Side-chain swaps in a nanobody against an archaeal RNA 2',3'-cyclic phosphodiesterase

The target was an archaeal enzyme that opens cyclic phosphates at RNA ends. The site considered here spanned several strands, with neighboring helices and loops.

Target sequence: MKKLTRCFICIEFPEEVVKEVGRIQEQVSKVPFIGKLTELNNLHLTLKFLGEIDEEKIETVKKSLGEIQFKIMNTEIGKTGLFSRRKSPSIVWINIVGKEIFSLQNEIDIAMEKLGFMKEERFMSHITIARIKDTKEKDKFIKNIANIKVRDTKFKLDNFKLKSSDLRETGPIYDDIGVYFSKD

Starting nanobody: QVQLQQSGGGLVQAGGSLRLSCAASGRTSSDYSVGWFRQAPGKEREFVGGILWRFGVTTYADSVRGRFTISRDDAKATVYLQMNSLKPEDTAVYYCATNKRLLLLDGERYYDIWGQGTQVTVSS

The predicted pose of the binder on its target:
Amino acid sequence: MKKLTRCFICIEFPEEVVKEVGRIQEQVSKVPFIGKLTELNNLHLTLKFLGEIDEEKIETVKKSLGEIQFKIMNTEIGKTGLFSRRKSPSIVWINIVGKEIFSLQNEIDIAMEKLGFMKEERFMSHITIARIKDTKEKDKFIKNIANIKVRDTKFKLDNFKLKSSDLRETGPIYDDIGVYFSKD
Amino acid sequence: QVQLQQSGGGLVQAGGSLRLSCAASGRTSSDYSVGWFRQAPGKEREFVGGILWRFGVTTYADSVRGRFTISRDDAKATVYLQMNSLKPEDTAVYYCATNKRLLLLDGERYYDIWGQGTQVTVSS
């Protein structure tokens, strides 16, 4: 009789970052592909996936996250990146640059390990902006991604969130479970 | 101008281990990837694995996953390919290659600069 909720911990972005990501997605689309652009209202930087957990565990997680103290994070949008699989483009992403993000992620990872979650082996500070199923112009697509110029966008982040995820036919629906603010 | 210098190959018995090195010179940025490729006699060159330098994020071909490990040494600007549990089918000339982007790609044509190649021979 336990309801399980898919949960994750993330950072979301101010409007100026969302606007620049939208502009970059337009550049990604200059070479046709089959796949999906990440919806702009779903943009986030995942700090940790928690999987499906019950309500009692969610409350324990919320208390643990509430004890984490961190400083305002000075960040900027970095360069575009690309992963391929089976010799085909797969994931287009943008690097998010900021030392404090790594420190926060590490503290979260340690706190969640104490609650029985597995530690992350690696953390890459990024936003996924497109998932590519296929493209007929693979070399042209890859070259296009490599040449995208990102406008200088510096910003501050003062919170992280615990969110739920519900996969619908129309795409994922995310809801806030908790919001955690920096001390400074 | 970036140059890649390889070392560490040789002859080893099946089940053994070798570590290949790929040292870069002339690099001015950490925004690059390094790929490892191999070419066995009579076969096309194939992807073995790669690393995004800035993050240490790695990927591997299915044929070597769990046996090969890619690592880096920032101070020496060197990428290593640690090869364990070697099999006769791993016999090949191994190449490292790099590109100047955050592009971790498994196709050889996407790499601009190549090392000279290192022979690895695994005897039964």
């Amino acid at each position: 009789m336990k309801k399980l909720t898919r949960c994750f911990i993330c950072i979301e972005f101010p409007e100026e970052v969302v606007k620049e990501v939208g502009r970059i997605q337009e550049q990604v689309s200059k070479v046709p592909f089959i796949g999906k652009l990440t919806e702009l209202n779903n943009l986030h930087l995942t700090l940790k996936f928690l999987g499906e957990i019950d309500e009692e565990k969610i409350e324990t997680v919320k208390k643990s996250l509430g004890e984490i103290q961190f400083k305002i994070m000075n960040t900027e949008i970095g360069k575009t990146g690309l992963f391929s699989r089976r010799k085909s483009p797969s994931i287009v992403w943008i690097n998010i640059v900021g030392k404090e993000i790594f420190s926060l992620q590490n503290e979260i990872d340690i706190a969640m390990e104490k609650l029985g979650f597995m530690k992350e082996e690696r953390f890459m500070s990024h936003i996924t902006i497109a998932r590519i199923k296929d493209t007929k112009e693979k070399d042209k697509f890859i070259k296009n991604i490599a040449n995208i110029k990102v406008r200088d966008t510096k910003f501050k982040l003062d919170n992280f969130k615990l969110k739920s995820s519900d996969l619908r036919e129309t795409g994922p629906i995310y809801d806030d479970i908790g919001v955690y603010f920096s001390k400074d | 101008q970036v140059q890649l210098q390889q070392s560490g190959g040789g002859l080893v018995q099946a089940g053994g281990s070798l570590r290949l090195s790929c040292a870069a010179s002339g690099r001015t940025s950490s925004d690059y990837s390094v790929g490892w490729f191999r070419q066995a006699p009579g076969k096309e060159r194939e992807f073995v694995g790669g690393i995004l330098w800035r993050f240490g994020v790695t990927t591997y071909a299915d044929s070597v996953r769990g046996r090969f490990t890619i690592s880096r040494d920032d101070a020496k600007a060197t990428v290593y390919l640690q090869m364990n549990s070697l099999k006769p089918e791993d016999t090949a000339v191994y190449y490292c290659a790099t590109n100047k982007r955050l592009l971790l790609l498994d196709g050889e044509r996407y790499y601009d600069i190549w090392g000279q190649g290192t022979q690895v021979t695994v005897s039964s």

All structures and binding effects were computed, and none has been checked by experiment. Numbering runs sequentially along each chain, not by an antibody scheme. Each variant was built from and compared with the best design so far, called the reference. This was initially the starting nanobody, which had no reliably modeled position on the target.

The first variant combined L52→N in CDR2 with L105→Y in CDR3, neither leucine having a known partner. It was predicted to impair binding. The nanobody still lacked a dependable placement, so contacts offered no explanation, and both leucines stayed.

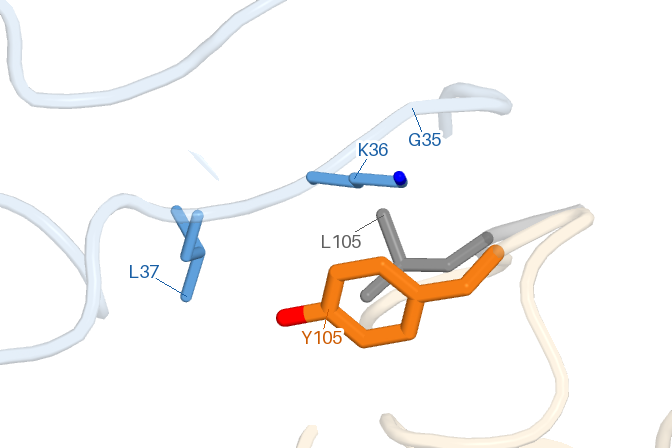
L105→Y near target G35, K36 and L37, with the old binder overlaid on the new pose, the old side chain gray, the new one orange and target residues blue. Throughout, dashed lines are the polar contacts of just the one model drawn; some don't hold up in repeat predictions, and the text doesn't count them.

Next came S30→N in CDR1 and R54→E in CDR2, again with no earlier contacts to consult. The pair was predicted to improve binding greatly and became the reference. The nanobody now settled on the target, although neither new residue touched it consistently. Replacing a positive charge with a negative one may have suited this lysine- and arginine-rich surface, but the contacts did not establish a cause.

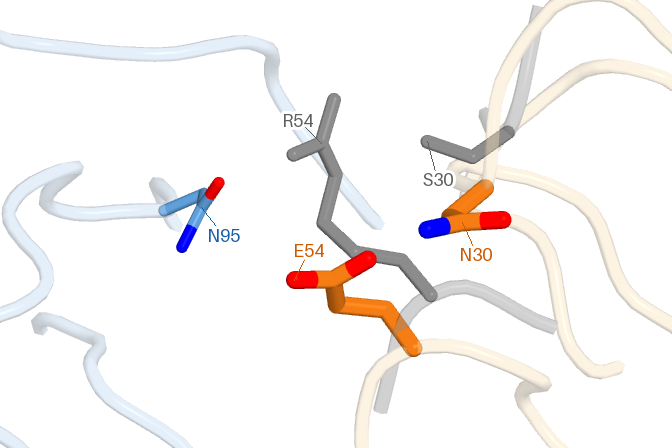
R54→E and S30→N, shown with target N95.

V57→N changed a CDR2 residue resting against target M124, while Y110→V changed a CDR3 tyrosine that hydrogen-bonded to target D139 and lay against it and I142. Binding was predicted to suffer badly, and the model lost its defined arrangement. Asparagine probably suited the methionine less well, and valine lacked tyrosine's reach and hydroxyl.

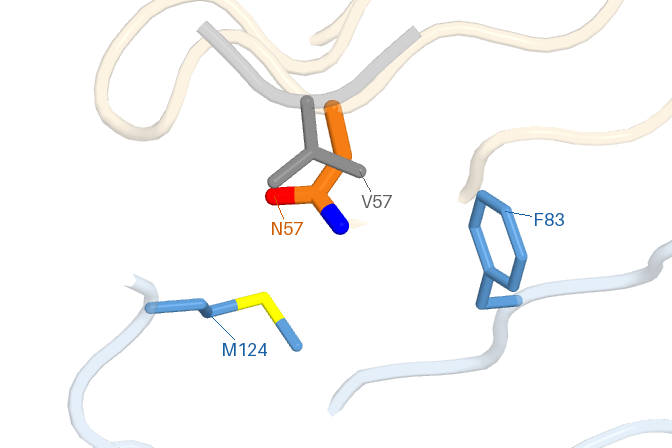
V57→N beside target F83 and M124.

L104→M and D106→S both fell in CDR3. L104 had formed backbone-to-backbone hydrogen bonds with target L82 and S84 and leaned on F83. D106 had hydrogen-bonded to target S84 and the backbone of R86 and K87, also touching R85 and K87. The variant was predicted to impair binding severely and could not be placed reliably. Serine may have been too short to replace the carboxylate, and flexible methionine may have seated the strand less firmly.

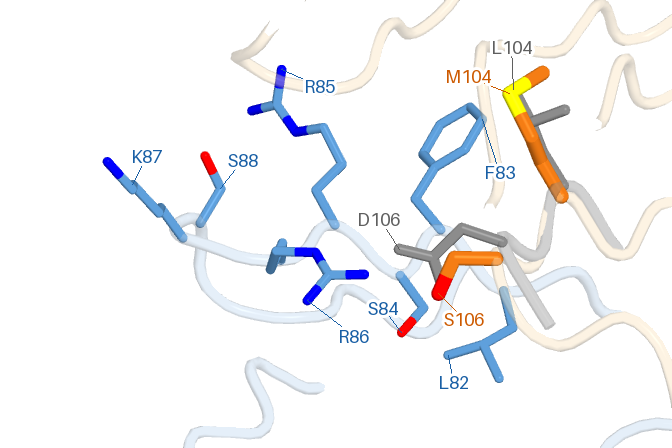
D106→S and L104→M along target residues L82 to S88.

L104→K and Y110→E put charges where the reference met target F83 and the D139/I142 patch, respectively. A large loss of binding was predicted, with no trustworthy pose. Lysine plausibly fitted poorly against the phenyl ring, while glutamate would have brought like charges together at D139.

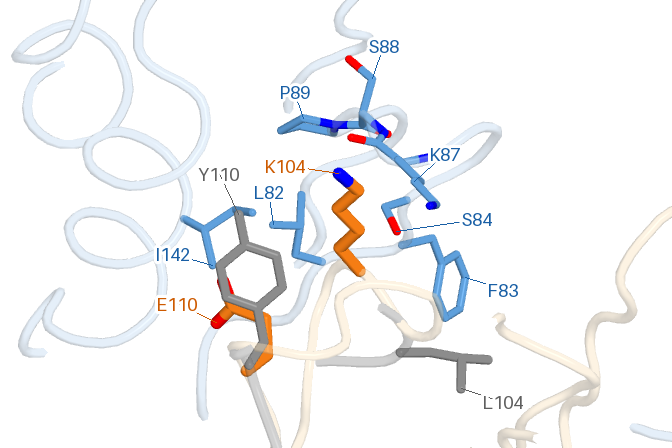
L104→K and Y110→E near target F83, S84 and I142, with the variant overlaid on the earlier design's pose.

Elsewhere in CDR3, R101→G removed a side chain touching target A146, and L103→Y replaced one lying over target G81 and L82. This variant was predicted to improve binding and became the reference, retaining N30 and E54. G101 made no lasting contact, but Y103 kept the leucine's partners, reached A146 and hydrogen-bonded to target T80. Binder L102 also gained contact with target N95. The ring may have filled space vacated by arginine, though the swaps' contributions could not be separated.

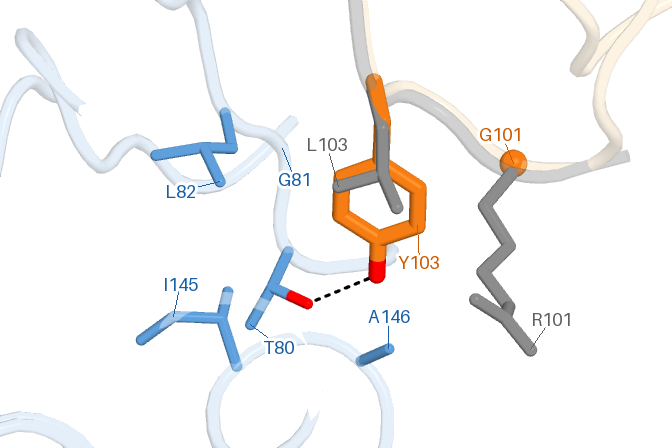
L103→Y and R101→G with target T80, G81, L82, I145 and A146.

L52→E altered a leucine nestled against target F83 and W93, and L105→Y one that touched target L82. Together they were predicted to impair binding sharply, leaving the placement uncertain. A carboxylate beside the aromatic rings was probably costly, and tyrosine may have crowded the neighboring helix.

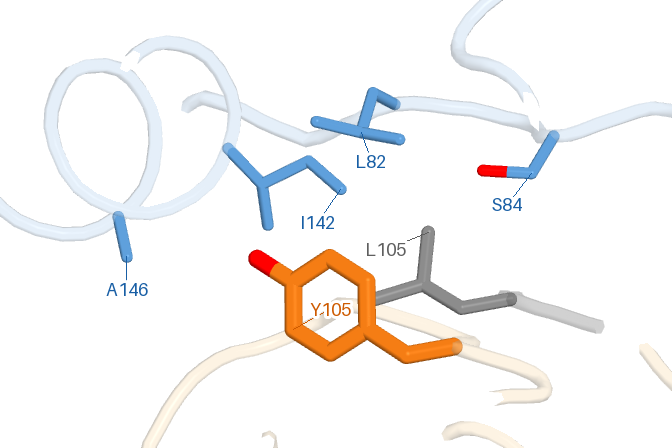
L105→Y among target L82, S84, I142 and A146.

In CDR2, F55→I replaced a ring that contacted target W93, F102 and M124. It came with L105→T, at the contact with target L82. Predicted binding fell steeply, and no convincing pose emerged. Both replacements were smaller and branched near the backbone, so they may have left these nonpolar surfaces poorly covered.

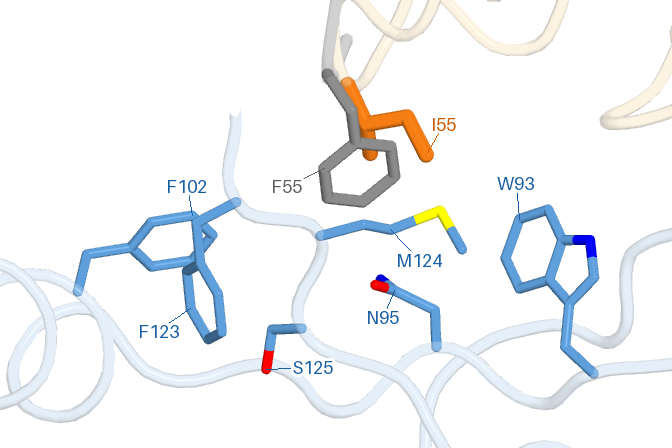
F55→I near target W93, F102 and M124.

L52→Q and L104→F changed two leucines that shared target F83, with L52 also touching W93. The combination was predicted to impair binding markedly, and the model found no settled orientation. Glutamine, like the earlier replacements at 52, put a polar group in a greasy spot, while phenylalanine may have been too bulky for the strand pairing.

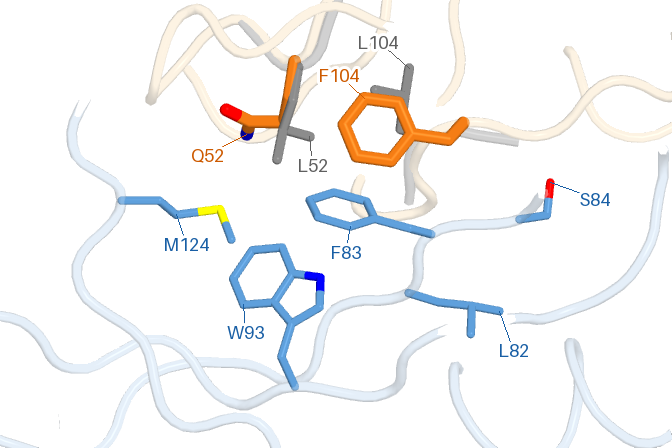
L104→F and L52→Q near target L82, F83, S84 and W93, with the variant overlaid on the earlier design's pose.

Y103→L undid the tyrosine spanning target T80, G81, L82 and A146, and D106→E lengthened the side chain engaging target S84 to K87. The predicted impairment was large. L103 kept the packing but lost the T80 hydrogen bond, and E106 retained only a bond to the K87 backbone. Binder L105 newly touched target I142. Since the charge at 106 was preserved, aspartate's exact length probably mattered.

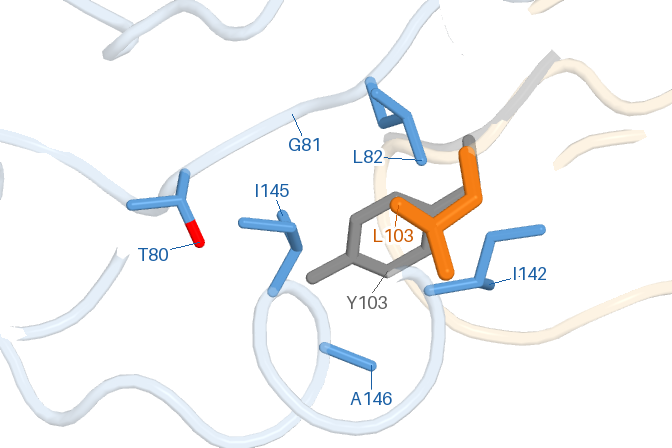
Y103→L with target T80, G81, L82 and A146.

D31→Q neutralized a CDR1 residue salt-bridged to target K79, while F55→H changed the ring against target W93, F102 and M124. The variant was predicted to weaken binding greatly and had no reliable pose. Glutamine could not supply the ion pair, and histidine was probably too polar for that patch.

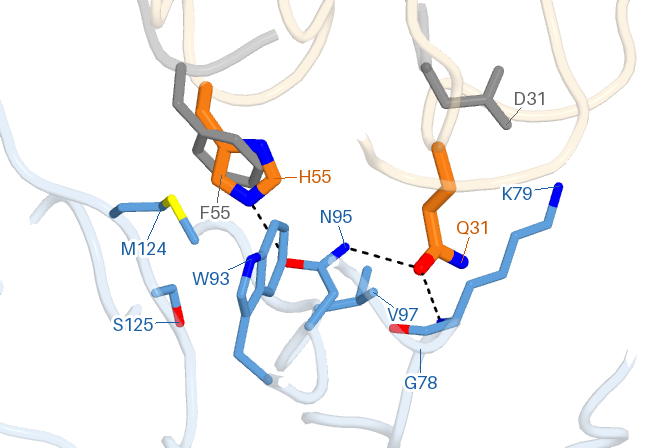
F55→H and D31→Q with target K79, W93 and M124.

Y103→W enlarged the ring next to target T80, and Y110→A trimmed the one on target D139 and I142. These swaps were predicted to impair binding substantially. W103 touched target L82, I142, I145 and A146 but gave up T80 and G81. A110 had no persistent partner, and binder R109 lost its packing against D139. Tryptophan's added helix contacts apparently could not offset these losses.

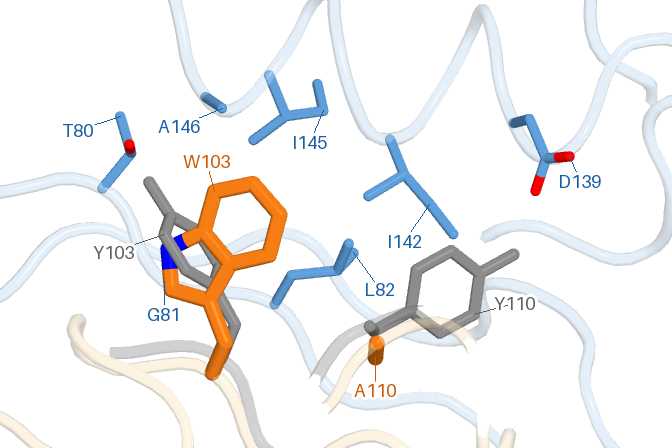
Y103→W and Y110→A with target T80, L82, D139, I142, I145 and A146.

F55→Y added a hydroxyl at the target's W93 patch, and D106→A removed the carboxylate at target S84 to K87. Much poorer binding was predicted. The nanobody adopted another pose, in which Y55 hydrogen-bonded to target N95 and touched V97, while A106 made a backbone bond with target E121. These contacts probably reflected displacement after an anchor was lost.

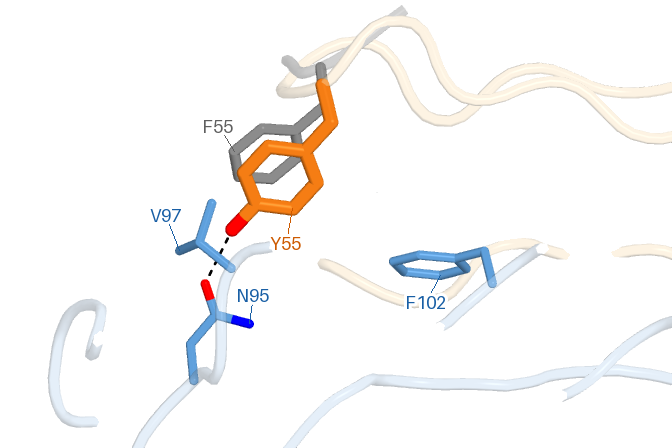
F55→Y near target N95, V97 and F102, with the old binder overlaid on the new pose.

F55→Y was also paired with D106→P, disturbing the same two sets of contacts. This too was predicted to impair binding heavily. The pose shifted, carrying Y55 to target D139, I142 and K143 and leaving P106 without a regular partner. Proline has neither a carboxylate nor a backbone NH, which may have released the loop.

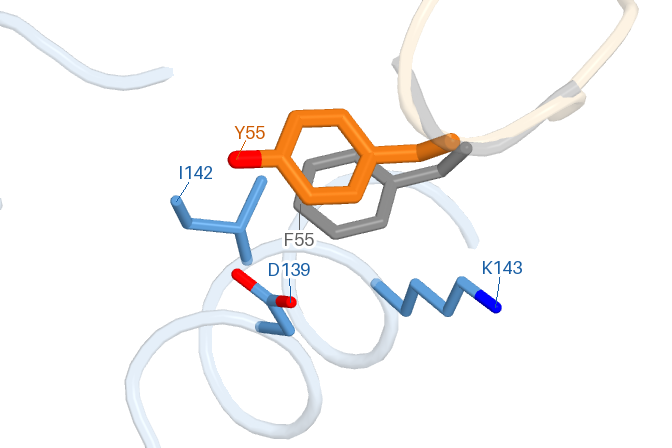
F55→Y near target D139, I142 and K143, with the old binder overlaid on the new pose.

Within CDR3, L102→I changed a residue that paired backbones with target L82 and touched W93 and N95. R109→T replaced an arginine salt-bridged to target D139. The model predicted a major loss of binding and gave no dependable placement. Threonine could not keep the ion pair, and isoleucine's branching may have fitted the strands poorly.

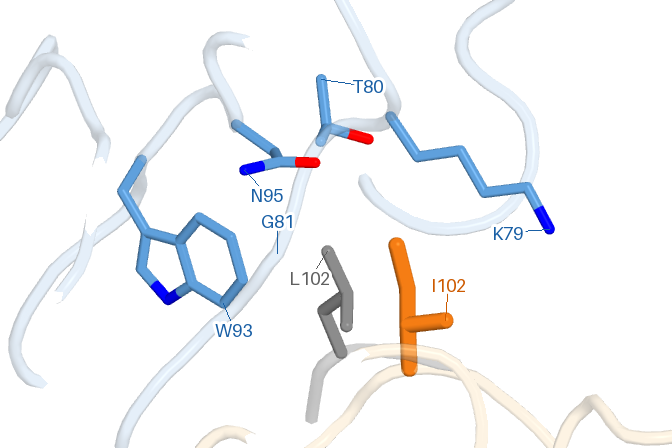
L102→I near target G81, W93 and N95.

Y103→L returned alongside D106→G, changing the residues bonded to target T80 and to S84, R86 and K87. The variant was predicted to impair binding strongly. L103 touched only target L82, and G106 merely grazed S84 and R86, although binder L105 again reached target I142. Losing hydrogen bonds at both ends of this CDR3 stretch was the likely cause.

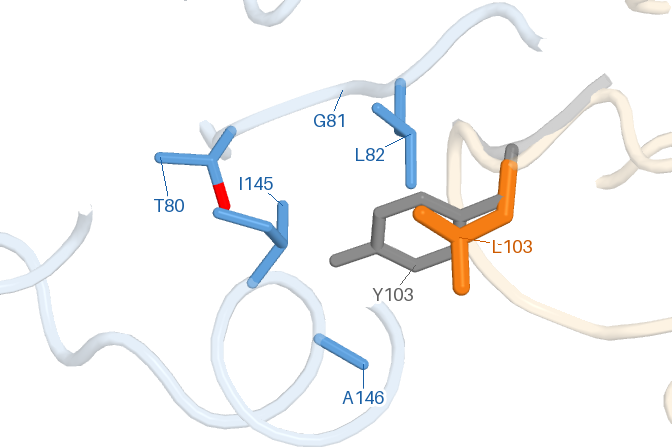
Y103→L with target T80, G81, L82, I145 and A146.

The best design overall carried S30→N, R54→E, R101→G and L103→Y. It was predicted to bind far better than the start, with moderate confidence in the modeled interface.

Final nanobody: QVQLQQSGGGLVQAGGSLRLSCAASGRTSNDYSVGWFRQAPGKEREFVGGILWEFGVTTYADSVRGRFTISRDDAKATVYLQMNSLKPEDTAVYYCATNKGLYLLDGERYYDIWGQGTQVTVSS

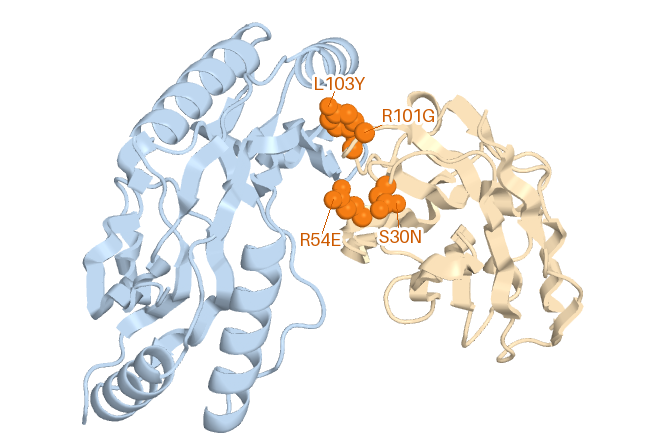
The final complex, with the target pale blue, the binder pale orange and side chains that differ from the start as orange spheres.

Because swaps came in pairs, preferences at single positions remained inferences. The predictions favored a CDR3 running along the target's L82 to S84 strand, paired through the backbones of binder L102 and L104, with leucine at 105 and a tyrosine at 103 reaching target T80. They favored a short carboxylate, D106, at target S84 to K87, and binder R109 and Y110 at target D139 and I142. Nonpolar L52, F55 and V57 in CDR2 covered target F83, W93, F102 and M124. Around the edge, binder D31 and framework D62 paired with target K79 and R86, and the G56 backbone bonded to target R122.

The predictions also favored keeping N30, E54 and G101, despite their lack of steady contacts. They argued against polar groups on the aromatic patch, reshaping the CDR3 leucines, removing the salt bridges, and replacing D106 or Y110, even with a change as conservative as aspartate to glutamate.